User: The target is a BON domain-containing protein from Psychrobacter: MTQMHLRTAIFGSPRRTAIGVILMSSIVTTGCSTNYLTNSTEGTYGVPMTERTIPQRLLDRSIEHTVKINVYGLQENLQQTSRMSIDSFNSAVLLTGEVPTEAIKAEVSKVVGSMPDVRQVYNELTVGASKGYSATVHDGYITSKLMAKTAAANGVKASQIRAVTNNGVVYIMGRMTPTQQSHLIDIANSTVGITELVLLTTVVDDRGVKLGNDDIMYEDKSAVTP

The starting nanobody, numbered sequentially along its chain, is: EVQLVESGGGLVQPGGSLTLSCAASGFTDPVLIDAWYRQAPGKKRELVAGIKSSGRTYYMDSVKGRFTISRDNAKNSVYLQMNSLRAEDTAVYYCARYTYNPDTGIQRYHWGQGTLVTVSS

Predicted starting complex, target first:
Amino acid sequence: MTQMHLRTAIFGSPRRTAIGVILMSSIVTTGCSTNYLTNSTEGTYGVPMTERTIPQRLLDRSIEHTVKINVYGLQENLQQTSRMSIDSFNSAVLLTGEVPTEAIKAEVSKVVGSMPDVRQVYNELTVGASKGYSATVHDGYITSKLMAKTAAANGVKASQIRAVTNNGVVYIMGRMTPTQQSHLIDIANSTVGITELVLLTTVVDDRGVKLGNDDIMYEDKSAVTP
Amino acid sequence: EVQLVESGGGLVQPGGSLTLSCAASGFTDPVLIDAWYRQAPGKKRELVAGIKSSGRTYYMDSVKGRFTISRDNAKNSVYLQMNSLRAEDTAVYYCARYTYNPDTGIQRYHWGQGTLVTVSS
């Protein structure tokens, strides 16, 4: 009866990619004690301003696990009647997939929002029947295509974003510059199977200062004089 | 349900003009940017023109002075006036809209199904 219970992890979860980055971040954390390493990286000393620290990555993983326990504890058969992806990035939680009722959707927001470690809840759940395993595989394929293009393009590191696809809609969590966000939008626009892009990103300047709405979607470096 | 529907594409001779239209419906979030993208056969999609909510515009270098993007808020429509068309402008043109919810921080990017523009003699 106890078959490999963690087979869902075989879809190349960003958590597994983050585990590999954690090893690289351990090397970077060792370098955090000096200033001479920052000239080769973006942002704070030893850790690019657009990446999460090792402690933050571990906290996000802990949040995901705790959310899963609390949410599936709301109703006895909820795990069997729903299809949920739970993703935390910088303590902001994204919920995607299907739940059976509006009442459950509302209760999920309430439970997750009450957790002291959760900064923000993005409840993108839809109400309806679970779309099942084949939809999960198809959505995972779209995510894998996006992430492969991101890695190949050299403009945005895979480690600075979390991408999840639900029903052809791609959700991006991350911290990035306007140039990086524009590049990611172009990658998503060229990826077959994506019908909508939802950006749950923090856009920062080269010093890590959060930018206003006029500067986050489209970088305009050309000042046109009349 | 949100929709972007392009129209106005067709066959035109070099030097000719076309006006593309994009009808938007179902959007509840404030608009940040409306844009036109194009994809020529065998090429990647590229940003052609954009218009911010402020009215400020952007054009790719190869279309500056020939193309004009405009927005009619009353009709919830976006237009691309294309003049002095060249064979190189042959592509499927896609309307796109970027929205932002200031209460939640959610940004959404949508695009339409496209309209074909063919420039040939």

Expert: The structures and binding effects here are plausible, but all are computed rather than measured.

User: What do I33Y in CDR1 and Y109M in CDR3 do? Ile33 rests on the target's Met217 and Tyr218, while Tyr109 lies against its Ile185 and Leu197 and hydrogen-bonds to its Asn189.

Expert: The mutant is about level by the score, so the starting design remains the incumbent. Tyr33 keeps only target Met217. Met109 loses target Asn189 but retains the hydrophobic contacts and a backbone hydrogen bond to Leu197, suggesting that the bond to Asn189 is dispensable.

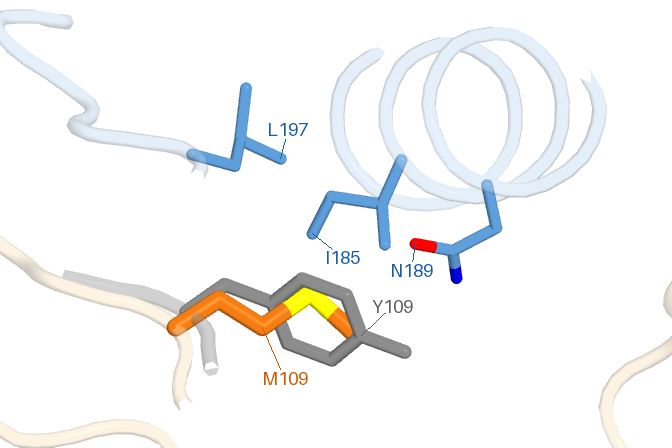
Y109M is shown with the old side chain gray, the new one orange, and target Ile185, Asn189 and Leu197 blue. Throughout, dashed lines are the polar contacts of just the one model drawn; some don't hold up in repeat predictions, and the text doesn't count them.

User: How about I33E with Q107L? Gln107, in CDR3, pairs its backbone with target Leu199 and leans on that residue and Ile216.

Expert: Binding is expected to be much the same, and the incumbent stays. Leu107 preserves those contacts, while Glu33 only grazes target Met217. Binder Arg56 gains a salt bridge to target Glu219, which may offset the lost packing.

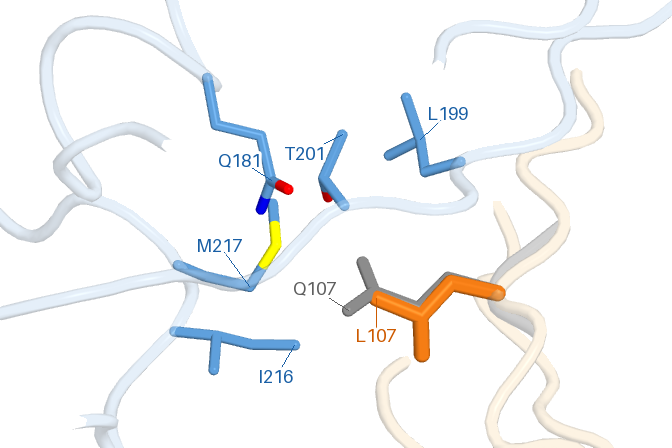
Q107L appears among target Gln181, Leu199, Thr201 and Ile216.

User: And I106D with Q107G? Ile106, also in CDR3, sits against target Tyr122 and Leu200.

Expert: This is expected to be a weaker binder. The pose shifts, and Asp106 leaves target Tyr122 and lies near the like charge of Glu124. Gly107 keeps only the backbone bond. Repulsion and lost packing could both contribute.

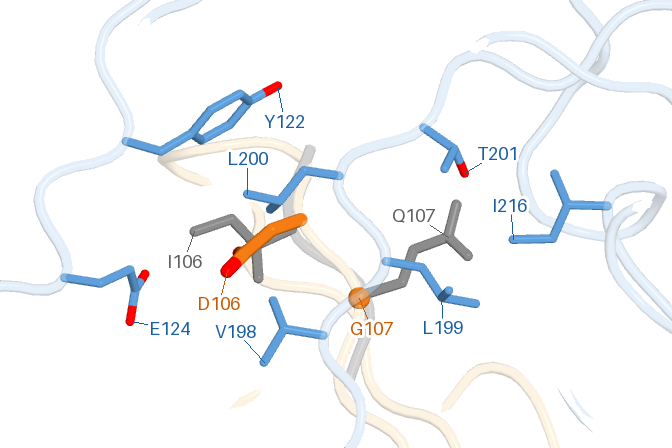
I106D and Q107G are drawn with target Tyr122, Glu124, Leu199 and Leu200.

User: What about I33V with R108H? In CDR3, Arg108 forms salt bridges with target Glu124 and Glu196 and lies across Val198.

Expert: By the score, it is inferior. His108 still touches target Val198 and hydrogen-bonds to Glu196, but the salt bridges are gone, and Val33 loses target Tyr218. A shorter, mostly neutral histidine probably suits the acidic pair less well, though the two changes cannot be separated.

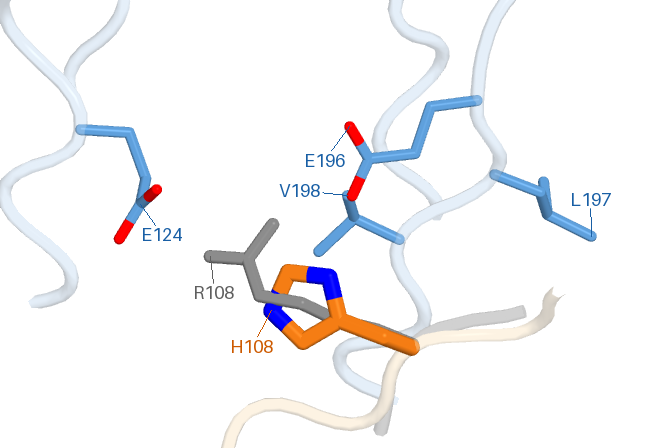
R108H is shown beside target Glu124, Glu196 and Val198.

User: Pro30 in CDR1 has no lasting contact with the target. What does P30L do?

Expert: A weaker binder is expected. Leu30 makes no lasting contact either, so the interface does not explain it. Proline's rigidity may help shape the loop.

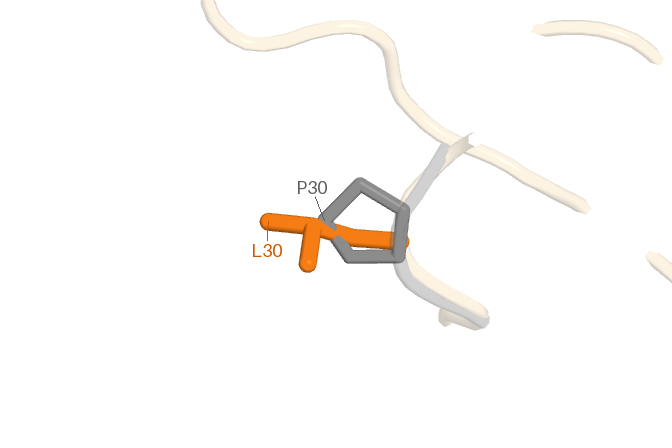
P30L is shown with no target residue near enough to draw.

User: What happens with Y100K and Y109F? Tyr100 in CDR3 leans on target Asn213, and Tyr109 has its hydrogen bond to target Asn189.

Expert: The mutant is superior by the score and becomes the incumbent. Lys100 hydrogen-bonds to target Asn213. Phe109 gives up the bond to target Asn189 but keeps Ile185, Leu197 and the backbone pairing. Binder Tyr98 also gains contacts with target Gln181, Leu199 and Ile216. A polar partner for the asparagine and a plain ring on the hydrophobic patch both seem suitable, but neither is tested alone here.

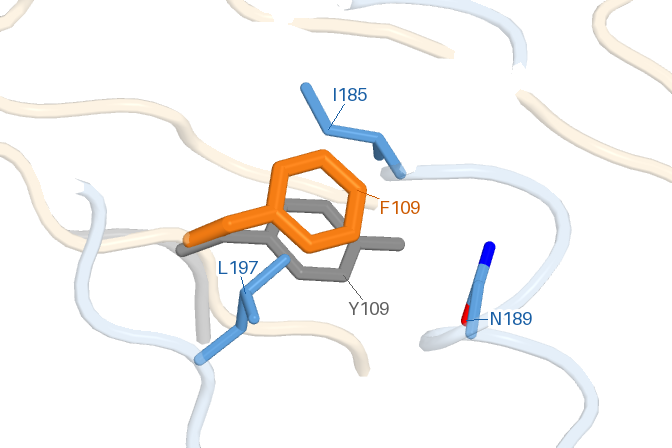
Y109F appears against target Ile185, Asn189 and Leu197.

User: From there, what about T104S? Thr104 in CDR3 only brushes target Gln120 and Tyr122.

Expert: The score is essentially unchanged, and Thr104 stays. Ser104 makes a backbone hydrogen bond to target Gln120, but the threonine methyl appears to matter little at this edge.

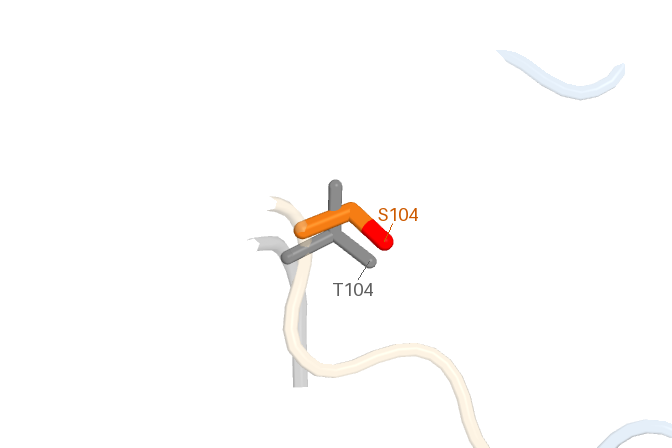
T104S is shown without target residues, none being close enough to draw.

User: Consider R108Y with F109N. Arg108 bridges the target's two glutamates, and Phe109 covers its Ile185 and Leu197.

Expert: This is expected to be a far weaker binder. The pose moves, Tyr108 hardly reaches target Glu124, and Asn109 loses both target Ile185 and the backbone bond to Leu197. Removing charge pairing and hydrophobic packing side by side probably unseats this stretch of CDR3.

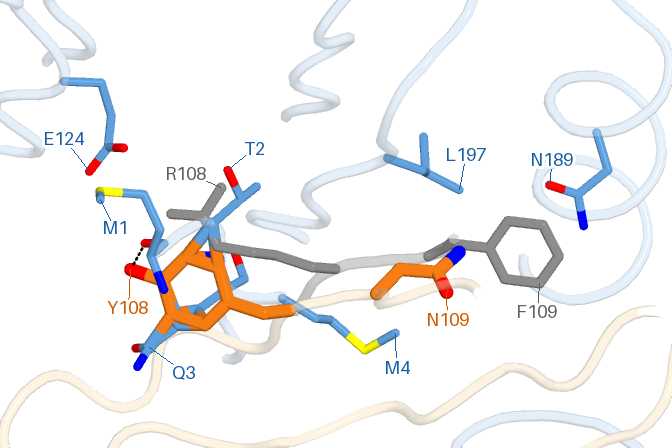
R108Y and F109N are drawn with target Met1 through Met4, Glu124, Asn189 and Leu197.

User: And S54Y with R108T? Ser54 in CDR2 hydrogen-bonds to target Asp214, while Arg108 has its salt bridges.

Expert: It is far inferior by the score. No reliable binding arrangement emerges, so new contacts cannot be described. Losing arginine fits the other results at 108, but a bulky tyrosine at 54 could also be responsible.

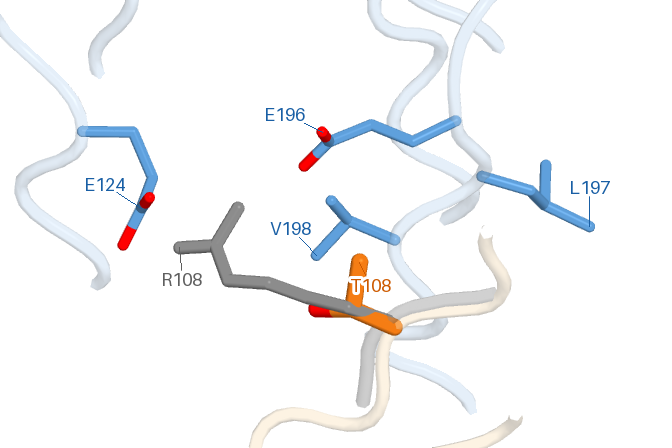
R108T is shown with target Glu124, Glu196 and Val198.

User: What do Y58V and P102E do? Tyr58 in CDR2 rests on target Tyr218, and Pro102 in CDR3 has no persistent contact.

Expert: Together they are expected to give a stronger binder, and both carry forward. Val58 only skims target Tyr218, Glu219 and Asp220, and Glu102 finds no steady partner. Binder Gln107, however, gains hydrogen bonds to target Gln181 and Thr201. The benefit may be indirect, since contacts at the changed positions do not account for it.

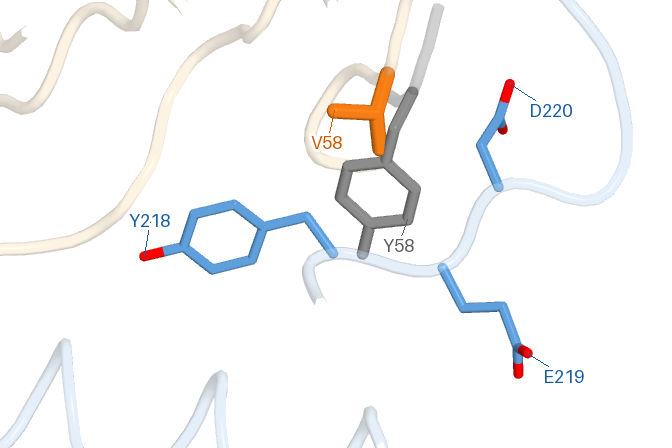
Y58V appears near target Tyr218, Glu219 and Asp220.

User: What about Q107Y alone? Gln107 now has those hydrogen bonds as well as its hold on target Leu199.

Expert: A much weaker binder is expected. Tyr107 keeps target Leu199, touches Ile216 and hydrogen-bonds to Asn213, but loses Gln181 and Thr201. The new contacts apparently cannot replace those of the slimmer amide, which both donates and accepts hydrogen bonds.

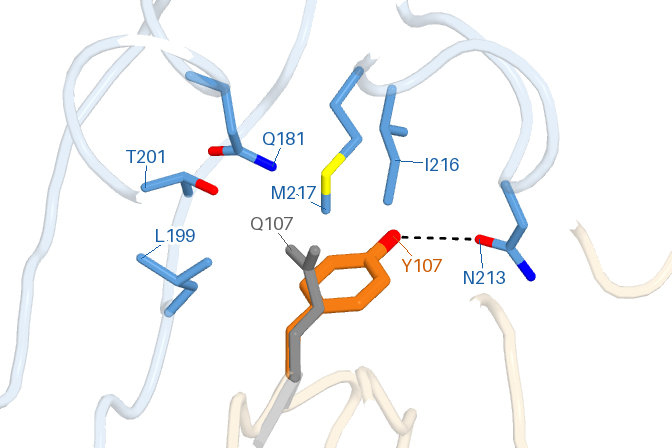
Q107Y is drawn among target Gln181, Leu199, Thr201, Asn213 and Ile216.

User: Lys100 hydrogen-bonds to target Asn213. How does K100F fare?

Expert: It is inferior to the incumbent by the score. Phe100 makes only glancing contact with that asparagine, and its ring cannot supply the hydrogen bond, which is the likely cost.

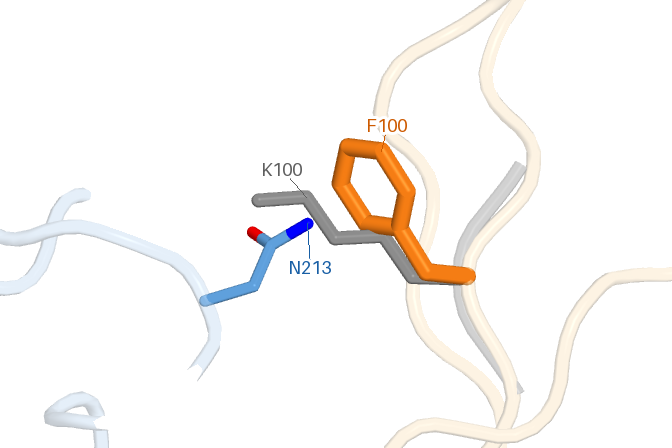
K100F is shown beside target Asn213.

User: And K100L, replacing the same lysine?

Expert: This too is expected to be a weaker binder. Leu100 scarcely meets target Asn213, and binder Tyr98 slips off target Ile185. With the phenylalanine result, this suggests that the position favors a flexible hydrogen-bond donor over hydrophobic bulk.

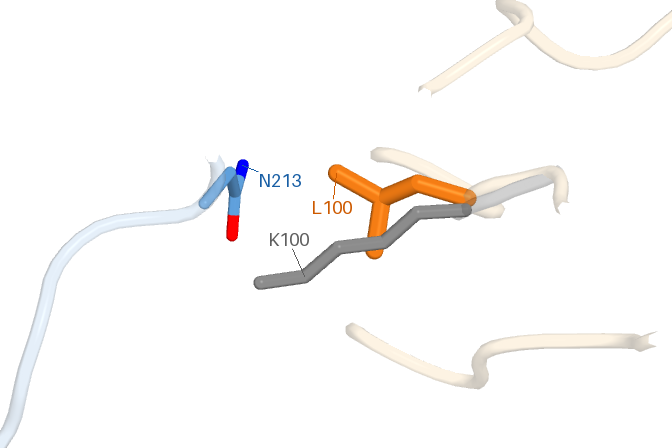
K100L is drawn with target Asn213.

User: What about Y59L with Q107L? Tyr59 in CDR2 has no stable target contact, and Gln107 bonds to target Gln181 and Thr201.

Expert: The mutant comes out inferior by the score. Leu59 also lacks a stable contact. Leu107 keeps target Leu199 and meets Asn213 and Asp214, but loses the side-chain hydrogen bonds. The pose shifts, and binder Tyr37 and Leu47 release target Tyr218. Leucine may have been tolerated earlier because Gln107 had no such bonds to lose, although Y59L could contribute here.

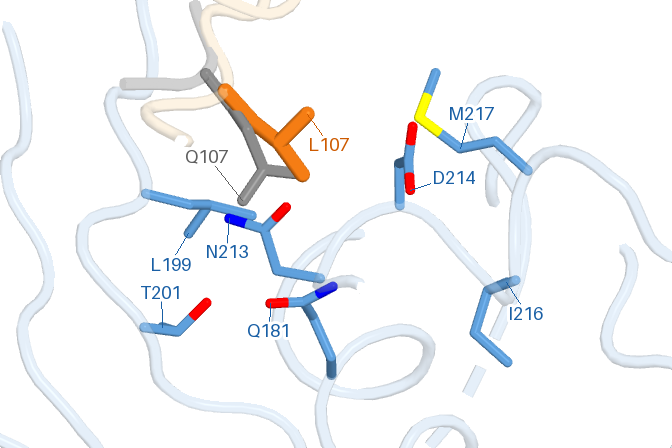
Q107L appears with target Gln181, Leu199, Thr201, Asn213 and Asp214.

User: Tyr98 in CDR3 lies against target Ile185 and Met217. What does Y98L do?

Expert: It is expected to be a stronger binder and takes over as the incumbent. Leu98 only lightly touches target Leu199, Ile216 and Met217. In the binder's framework, Arg45 gains a hydrogen bond to target Asn189, and Trp111 settles against that same residue. The smaller side chain may let the surrounding surface seat better, as its own contacts do not explain the gain.

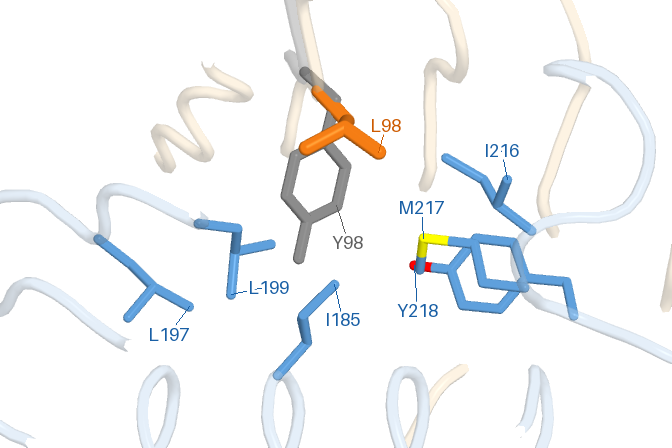
Y98L is shown among target Ile185, Leu199, Ile216 and Met217.

User: And V58N with Q107L? In this incumbent, Val58 rests on target Tyr218, and Gln107 still bonds to target Gln181 and Thr201.

Expert: By the score, the mutant is inferior. Leu107 trades those bonds for contact with target Ile216. Asn58 only grazes target Tyr218 and Glu219, and binder Tyr37 and Leu47 again lose that tyrosine. New salt bridges from binder Lys52 and Arg56 to target Glu219 apparently fail to compensate.

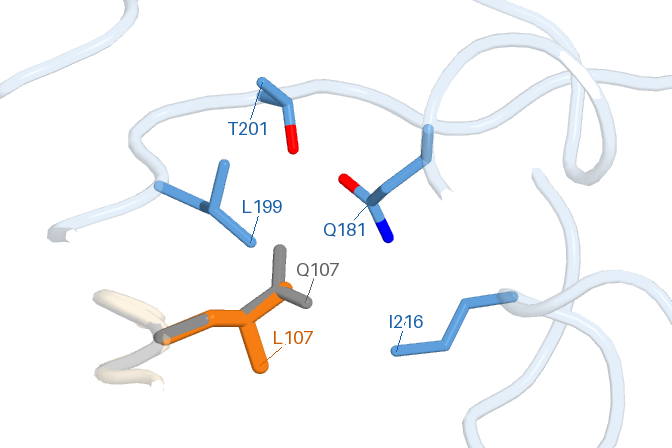
Q107L is drawn beside target Gln181, Leu199, Thr201 and Ile216.

User: Which design is best overall?

Expert: The incumbent carrying Y58V, Y98L, Y100K, P102E and Y109F is expected to be a far stronger binder than the start, and its interface is predicted with confidence. Its sequence is: EVQLVESGGGLVQPGGSLTLSCAASGFTDPVLIDAWYRQAPGKKRELVAGIKSSGRTVYMDSVKGRFTISRDNAKNSVYLQMNSLRAEDTAVYYCARLTKNEDTGIQRFHWGQGTLVTVSS

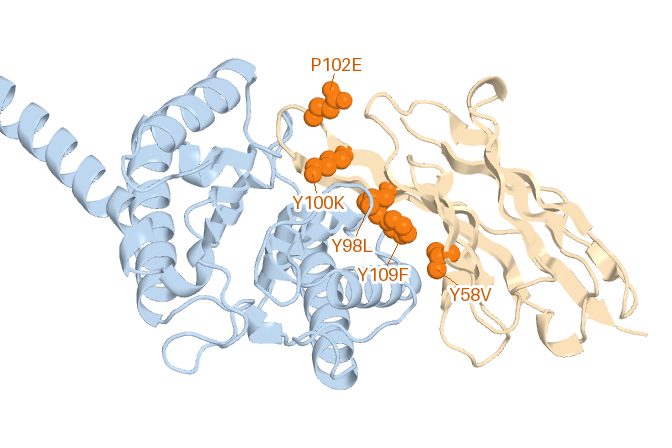
The whole complex shows the target in pale blue and the binder in pale orange, with side chains that differ from the start as orange spheres.

User: What does this target want from a binder?

Expert: The predictions favor a CDR3 that runs along the target's strand, with the backbones of binder residues 107 and 109 paired to target Leu199 and Leu197. Along that stretch, they favor hydrophobic Ile106 against target Tyr122 and Leu200, the Gln107 amide for target Gln181 and Thr201, positive Arg108 for target Glu124 and Glu196, and a large nonpolar residue at 109 over target Ile185 and Leu197. Lysine at 100 suits target Asn213, and leucine is preferred to tyrosine at 98.

Around that core, the modelled binder surrounds target Tyr218 with Ile33, Tyr37, Leu47 and Val58. Its Lys52, Ser54 and Arg56 offer polar and positive groups to target Asp214, and its Arg45 and Trp111 meet target Asn189.

The predictions disfavor hydrophobic residues at 100, replacing Gln107 once its hydrogen bonds form, and leucine in place of Pro30. On the evidence of paired changes, they also argue against removing the charge at 108, placing an acid at 106 or a small polar residue at 109, and loosening the hold on target Tyr218.